# Designing a nanobody against an AlpA family phage regulatory protein

The target was an AlpA family phage regulatory protein from Rhodobacterales.

Target sequence: MTQNATKSDLDTAARSKSGPDSLNGQTFLRDTQVAQRYGVSRVTIWRWVKDGHAFPKPIKLTDAVTRWKLSDLEAWEAARAAA

Starting nanobody, numbered sequentially along the chain: QVQLVESGGGLVQAGGSLRLSCAASGSISHIFLMGWYRQAPGKQREVVATSRSGGRIKYADSVKGRFTISRDNDKNTVDLQMNNLKPEDTADYYCRALIFSPDGNEYDYWGQGTQVTVSS

Modelled complex:
């Protein structure tokens, strides 16, 4: 889905502040939204990226903007639910 | 500390219905997953139905169309409506809650189980 996105499309998805962004059917979450999704702090989300729970890594949409793909988060959640 | 209180199990004839209910209480921060699992004698515990953060619901293929999970996030309850019960559904049914603390510790709580027996 997002492989056809232009830089302008990615910049548009990256600029939303309050809710999940969607571009070409892919939803992107910022670190605060990911933290809220799991009831943890932003610091915890970044710690998980480094050293915890095999948590998905985010992608850089621009030099200043980093987001998680919802599809990656859902795959991780499914693996946790199966355990 | 979190406690899971289950109810609704029992003996029922094949083709009948039961509704299981589970309430989570205690020092609850964020429940990532609530769901129902079952274990029949001599078998591994298997998933029956789960509800995850984000609203994703999953059912085991063997119960799809017959069982319905519902979750109330305000009351921290999860119910399982079981219709058209079959002898193969006989098992101990366990409620599970998977909770992350704000600092990222994972807590995996299980209820005591409730027996469902389906007679032919």
């Amino acid at each position: 889905m997002t492989q056809n996105a232009t830089k302008s499309d990615l910049d548009t998805a990256a600029r939303s502040k309050s809710g999940p962004d969607s571009l070409n059917g892919q939803t992107f979450l910022r670190d605060t939204q990911v933290a809220q999704r799991y009831g943890v702090s932003r610091v915890t989300i970044w710690r998980w990226v480094k050293d915890g729970h095999a948590f998905p890594k985010p992608i850089k949409l621009t030099d200043a903007v980093t987001r998680w793909k919802l599809s990656d988060l859902e795959a991780w959640e499914a693996a946790r639910a199966a355990a | 500390q979190v406690q899971l209180v289950e109810s609704g199990g029992g003996l029922v004839q094949a083709g009948g219905s039961l509704r299981l209910s589970c309430a989570a209480s205690g020092s609850i921060s964020h429940i990532f997953l609530m769901g129902w699992y079952r274990q029949a004698p001599g078998k591994q515990r298997e998933v029956v139905a789960t509800s995850r953060s984000g609203g994703r619901i999953k059912y085991a293929d063997s119960v799809k169309g017959r069982f319905t999970i519902s979750r109330d996030n305000d009351k921290n309850t999860v119910d399982l409506q079981m219709n058209n019960l079959k002898p193969e559904d006989t098992a101990d049914y366990y409620c599970r809650a998977l909770i992350f603390s704000p600092d990222g510790n994972e807590y995996d709580y299980w209820g005591q189980g409730t027996q469902v027996t389906v007679s032919s």

All structures and binding changes described here are computational predictions rather than experimental observations.

## Candidate 1: S53P+P102D+D103Y

With S53P+P102D+D103Y, predicted binding was stronger than for the starting design. In CDR2, S53 had hydrogen-bonded to the backbone of target R37, whereas proline rested against target Y38. In CDR3, P102 had made backbone hydrogen bonds with target S41 and T44, and aspartate kept a hydrogen bond only to T44. Position 103 traded a backbone hydrogen bond to target R47 for tyrosine packing against that residue.

The pose also shifted. Binder F32 left target E77 and reached W76, while binder H30 lost its packing with Y38 and G39. Binder R56 gained a salt bridge to target E77 but came near the like-charged R37. The new packing may have helped, though no replacement could be credited individually. This candidate became the parent sequence.

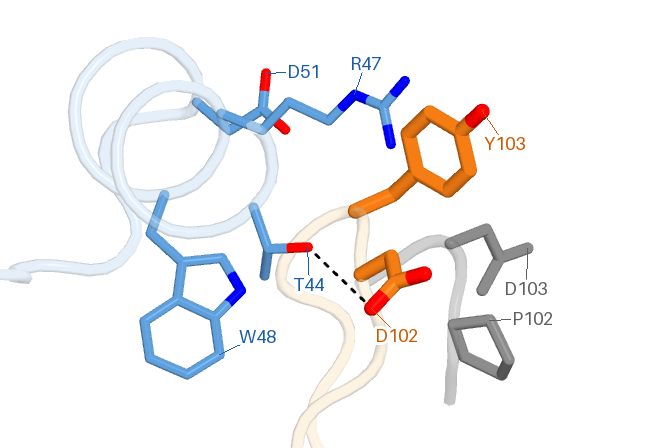
P102D and D103Y near target T44, R47, W48 and D51, with the old binder laid onto the new pose and old side chains in gray, new ones in orange and target residues in blue. Throughout, dashed lines are the polar contacts of just the one model drawn; the description keeps to bonds found in a majority of the models.

## Candidate 2: S101D

S101D left predicted binding about the same. Serine and aspartate at this CDR3 position both made a backbone hydrogen bond to target W48, an interaction that need not depend on the side chain. Binder F32 added contacts with target E77 and R80, and binder D102 gained a backbone hydrogen bond to R47, without evident benefit. The parent sequence was kept.

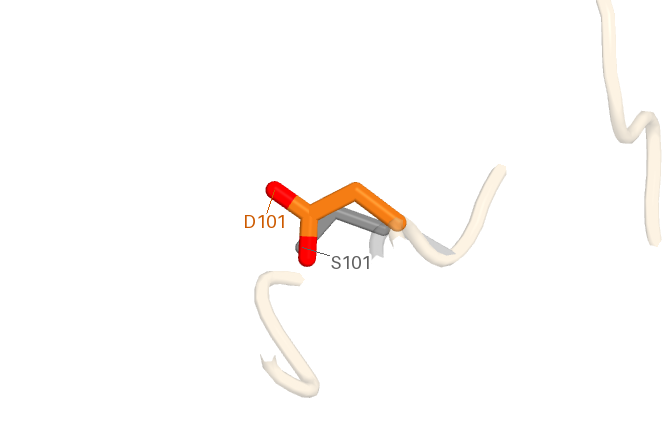
S101D, with no target residue close enough to be drawn.

## Candidate 3: P53L+Y103F+G104L

The combination P53L+Y103F+G104L was computed to be unfavorable. Locally it looked reasonable: leucine at 53 reached target E77 as well as Y38, and phenylalanine at 103 stayed against R47. Leucine at 104, in CDR3, exchanged glycine's backbone hydrogen bond to target H53 for packing with W48, H53 and W76.

Other binder residues picked up contacts too, but F32 lost target Y38, L33 lost A81, and framework Y37 lost its hydrogen bond to the A81 backbone. The added bulk may have unseated the binder from these contacts. None of the replacements was kept.

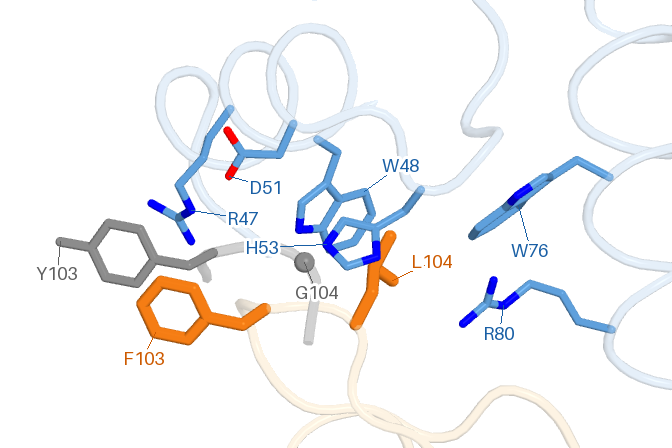
G104L and Y103F with target R47, W48, D51, H53, W76 and R80.

## Candidate 4: F32W+D102H

Predicted binding was far weaker with F32W+D102H, and the model could not place the binder reliably. In the parent sequence, F32 in CDR1 sat against the target's aromatic Y38 and W76, and D102 hydrogen-bonded to target T44. Tryptophan may have been too large for that space, or histidine a poor substitute beside T44. The pair was discarded without showing which mattered.

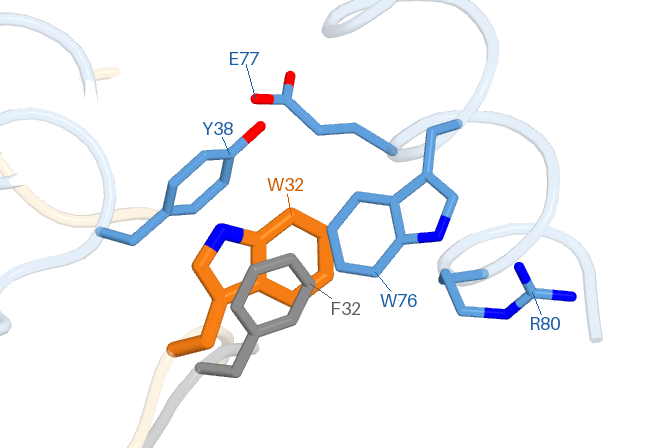
F32W with target Y38, W76, E77 and R80.

## Candidate 5: Y103K

Y103K made little difference to predicted binding. Lysine lay against target R47 as tyrosine had, despite sharing arginine's positive charge, and binder D102 lost its hydrogen bond to target T44. This suggested that position 103 did not need an aromatic ring and that the T44 bond was dispensable here. Tyrosine stayed in the parent sequence.

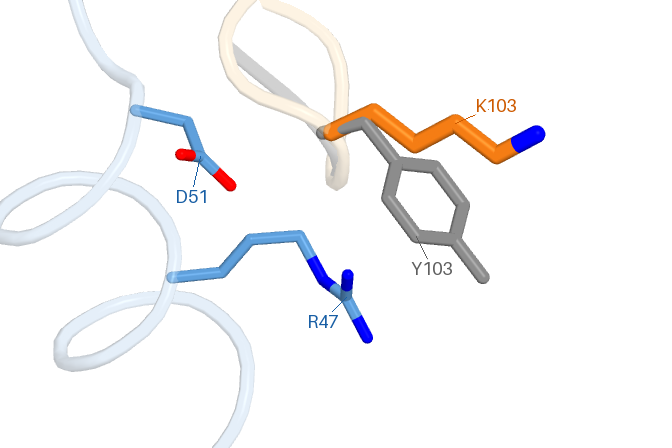
Y103K beside target R47 and D51.

## Candidate 6: L33P+R52L+Y103G

For L33P+R52L+Y103G, predicted binding was weaker. L33 in CDR1 had fitted against target A81, which proline only grazed, and glycine at 103 gave up most of the contact with target R47. Position 52 in CDR2 was only loosely engaged near target E77 and A81, whether arginine or leucine.

New contacts from binder P53 to target R37 and from binder R56 to E74 did not compensate. Lost packing at 33 and 103 was a plausible cause, and proline might also have strained CDR1. The parent sequence stood.

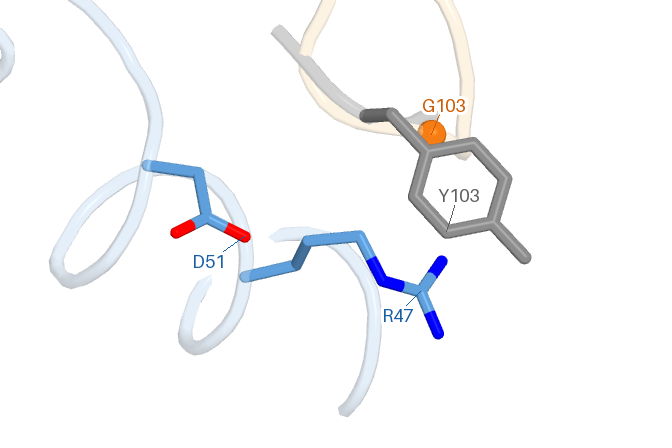
Y103G beside target R47 and D51.

## Candidate 7: F100T+D102P+Y103E

F100T+D102P+Y103E was computed to be highly unfavorable, leaving no trustworthy model of the complex. These CDR3 positions had supplied packing against target W48, W76 and R80 through F100, the T44 hydrogen bond through D102, and the R47 contact through Y103.

The starting design had accommodated proline at 102, so suspicion fell more on F100T: a small, polar threonine would cover the target's tryptophans poorly. That remained an inference, and all three replacements were dropped.

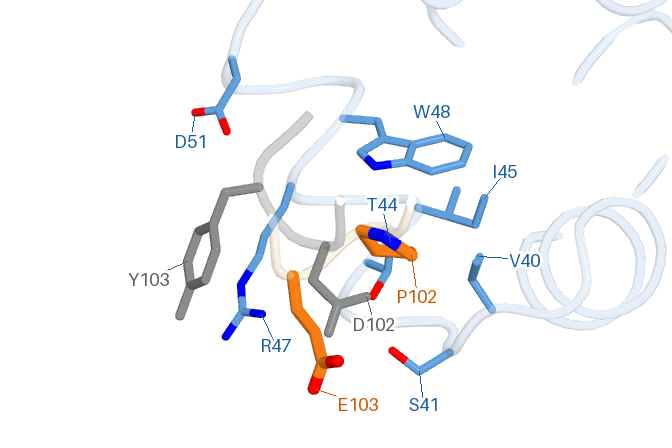
D102P and Y103E laid onto the earlier design's pose, near target V40, S41, T44, I45, R47, W48 and D51.

## Candidate 8: N105A

Predicted binding was essentially unchanged by N105A. This CDR3 asparagine had only brushed target H53, and alanine made no lasting contact with the target. There was apparently little to lose by trimming the side chain, and the parent sequence retained N105.

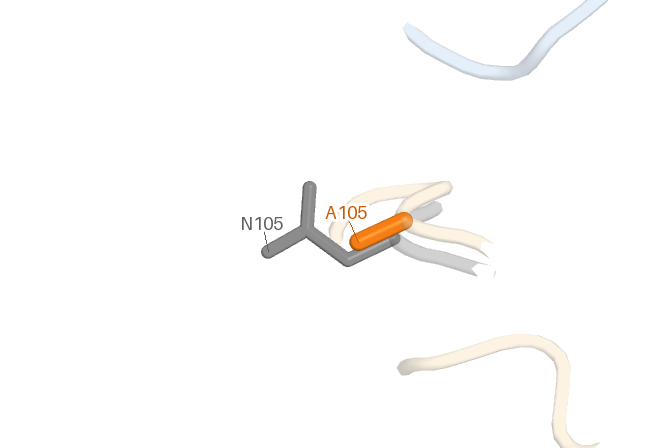
N105A, with no target residue near enough to be shown.

## Candidate 9: L33F+Y103E

L33F+Y103E weakened predicted binding. Phenylalanine still met target A81, but glutamate at 103 only skimmed target R47 and D51, forming no salt bridge with the arginine. Binder R56 switched its salt bridge from target E77 to E74 and moved away from R37, while binder H30 and F32 gained contacts with V40 and E77, respectively.

A bulky ring at 33 may have changed how the binder sat, but this candidate alone could not separate that from the loss of tyrosine. It was set aside.

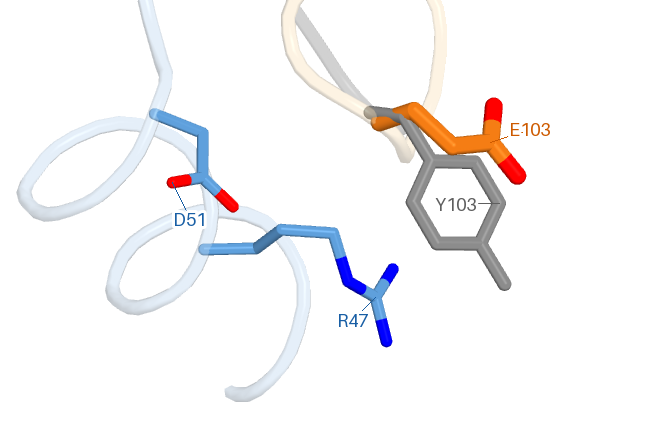
Y103E near target R47 and D51.

## Candidate 10: R52L+K58L

Predicted binding became stronger with R52L+K58L. Both replacements exchanged a long, positively charged CDR2 side chain for leucine. R52 had been only loosely engaged and K58 had made no steady contact, whereas L52 settled against target E77 and L58 against A78. Leucine suits the methyl group of alanine and the hydrocarbon stem of glutamate, both presented here by a target helix.

Nearby, binder T50 gained contact with target A81, and F32 with R80. Binder R56 hydrogen-bonded to the backbone of target E74 and left the like-charged R37, although binder D102 lost its T44 bond. A closer nonpolar fit along the helix probably explained the gain. R52L had also appeared in candidate 6 without such packing, so its value may depend on its neighbors. Both leucines entered the parent sequence.

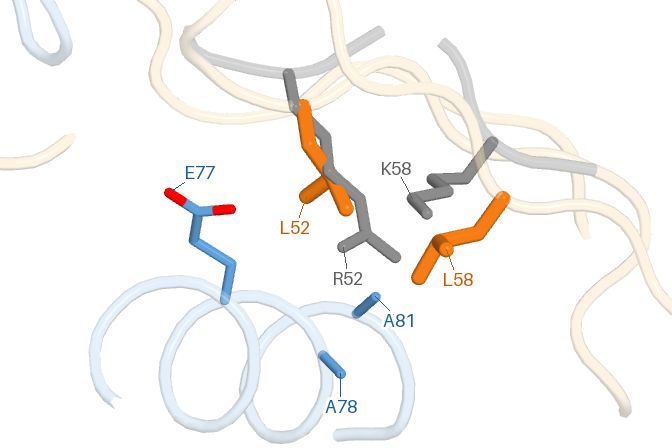
R52L and K58L with target E77, A78 and A81.

## Candidate 11: T50W+R96D

With T50W+R96D, predicted binding was much weaker and the binder's placement became uncertain. T50 in CDR2 had touched target A81, and R96 in CDR3 had hydrogen-bonded to the backbone of target R80. Tryptophan could have crowded that close fit. Aspartate is shorter than arginine and cannot donate a side-chain hydrogen bond to a backbone carbonyl. Either might have been responsible, and neither was carried forward.

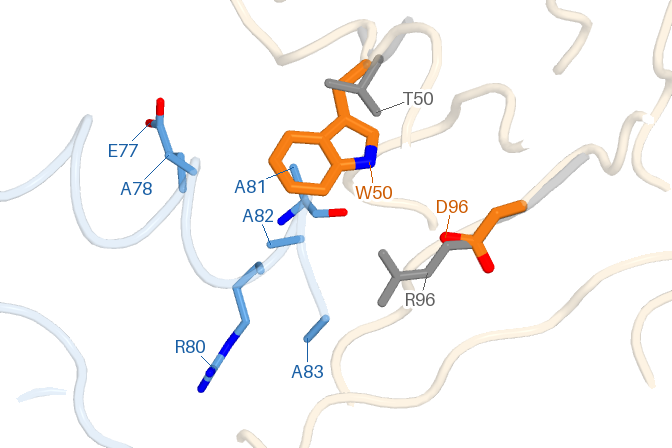
R96D and T50W laid onto the earlier design's pose, with target E77, A78 and R80 through A83.

## Candidate 12: L33I+T50I+R56G

The model computed L33I+T50I+R56G to be unfavorable. Both isoleucines maintained contact with target A81, and I33 also reached R80. Glycine at 56, however, lost everything arginine had provided from CDR2: packing with target E74, a hydrogen bond to its backbone and a salt bridge to E77.

Removing a positive partner for this acidic patch was the most visible cost, although the isoleucines' shape may have contributed. The parent sequence was unchanged.

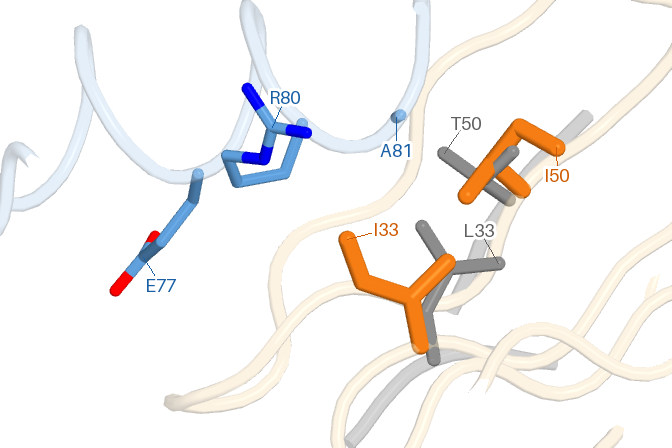
L33I and T50I with target E77, R80 and A81.

## Candidate 13: F100L

On its own, F100L gave stronger predicted binding. Phenylalanine had rested against target W48 and W76, and leucine preserved those contacts while also engaging H53. The site evidently did not require an aromatic partner. A smaller, branched hydrophobic side chain may simply have fitted better among the target's rings. L100 joined the parent sequence.

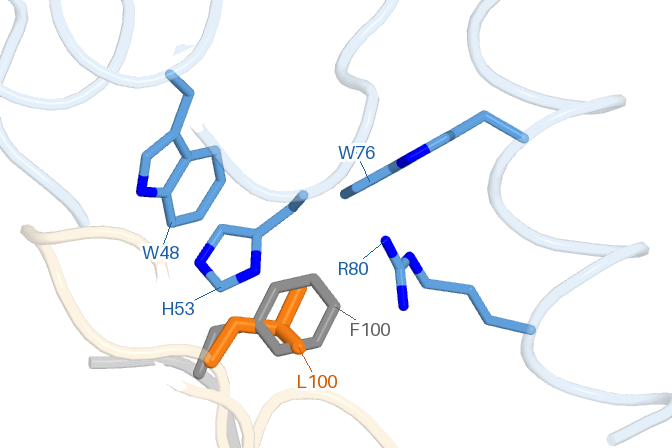
F100L among target W48, H53, W76 and R80.

## Candidate 14: L52Q+L100K

L52Q+L100K was computed to be strongly unfavorable, and no dependable binding pose emerged. L52 had lain against target E77, and L100 among W48, H53 and W76. Both replacements put polar groups at these packing sites, with lysine also bringing a positive charge near target R80.

Position 52 had held a polar arginine in earlier parent sequences, making L100K the likelier cause, though it was not tested alone. Both leucines were retained.

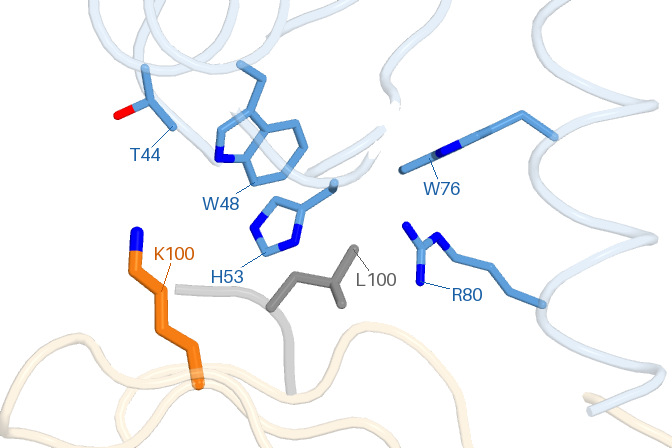
L100K laid onto the earlier design's pose, near target T44, W48, H53, W76 and R80.

## Candidate 15: Y103E

Y103E alone was computed to be roughly neutral. Tyrosine's packing against target R47 gave way to a glancing contact from glutamate. Along with the lysine result, this suggested a tolerant position where neither charge offered an advantage. It also pointed toward L33F as the problem in candidate 9, although the parent sequence had changed since then. Y103 stayed.

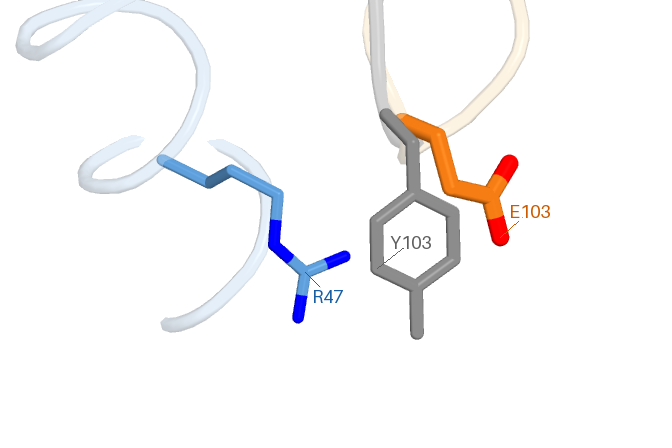
Y103E beside target R47.

## Candidate 16: G54A

Predicted binding was stronger after G54A. Glycine at this CDR2 position had scarcely reached target R37, while alanine's methyl group made a packing contact with it. The methyl probably filled a small gap, and alanine may also have made the loop less flexible. The replacement was added to the parent sequence.

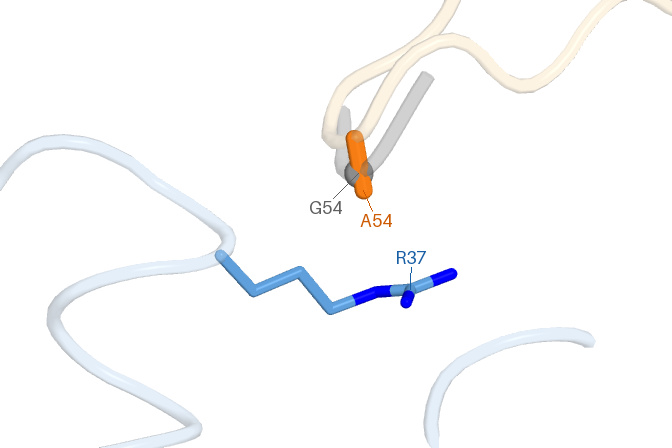
G54A next to target R37.

## Candidate 17: L33V

L33V was computed to be unfavorable. Valine still touched target A81, but the binder's CDR2 lost its packing along the same helix: T50 with target A81, L52 with E77 and L58 with A78. Binder P53 gained contact with E77, while R56 again approached the like-charged target R37.

Leucine's length and shape may have set the spacing that let those neighbors fit. That reading also suited the weaker predictions for candidates carrying proline, phenylalanine or isoleucine at 33, though each had other replacements. L33 was kept.

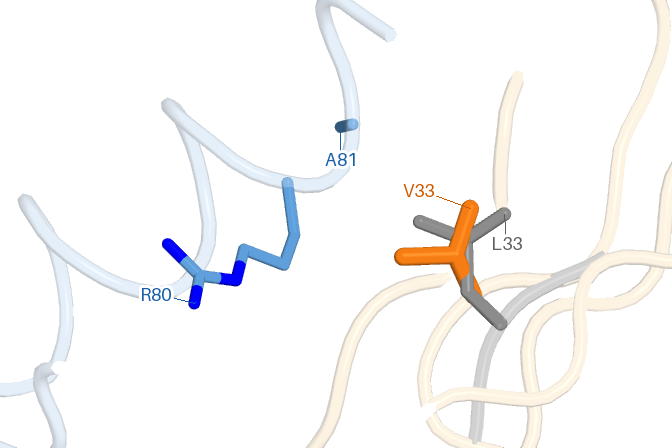
L33V with target R80 and A81.

## The final design

The best design was candidate 16, carrying R52L+S53P+G54A+K58L+F100L+P102D+D103Y. Its predicted binding was far stronger than that of the starting nanobody, and its interface was modelled with confidence.

Final sequence: QVQLVESGGGLVQAGGSLRLSCAASGSISHIFLMGWYRQAPGKQREVVATSLPAGRILYADSVKGRFTISRDNDKNTVDLQMNNLKPEDTADYYCRALILSDYGNEYDYWGQGTQVTVSS

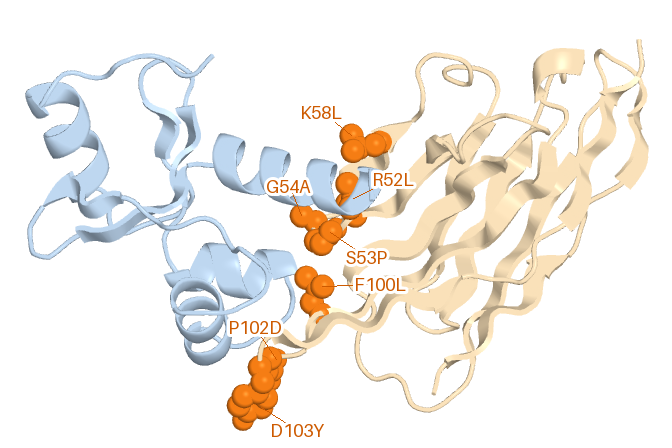
The whole final complex, with the target in pale blue, the binder in pale orange and side chains that differ from the start as orange spheres.

## What this target wants from a binder

The predictions favored well-fitted nonpolar side chains at two sites. Among target W48, H53 and W76, leucine at binder position 100 did better than phenylalanine. Along target E77, A78 and A81, the preferred arrangement was L33, T50, L52 and L58. Next to these, binder F32 covered target Y38, W76 and R80, and the compact P53 and A54 met Y38 and R37.

Polar contacts framed this packing. Binder R56 engaged target E74 and E77, binder Y37 and R96 hydrogen-bonded to the backbone of A81 and R80, and binder E106 paired with R80 and H53. Binder S101 and D102 bonded to target W48 through backbone atoms, with D102 also reaching T44. Positions 101, 103 and 105 tolerated the single replacements tried.

The predictions argued against shortening L33. Less directly, since the evidence came from combined replacements, they disfavored polar or charged residues at 100, tryptophan at 32 or 50, extra bulk at 104, and removing the arginines at 56 and 96.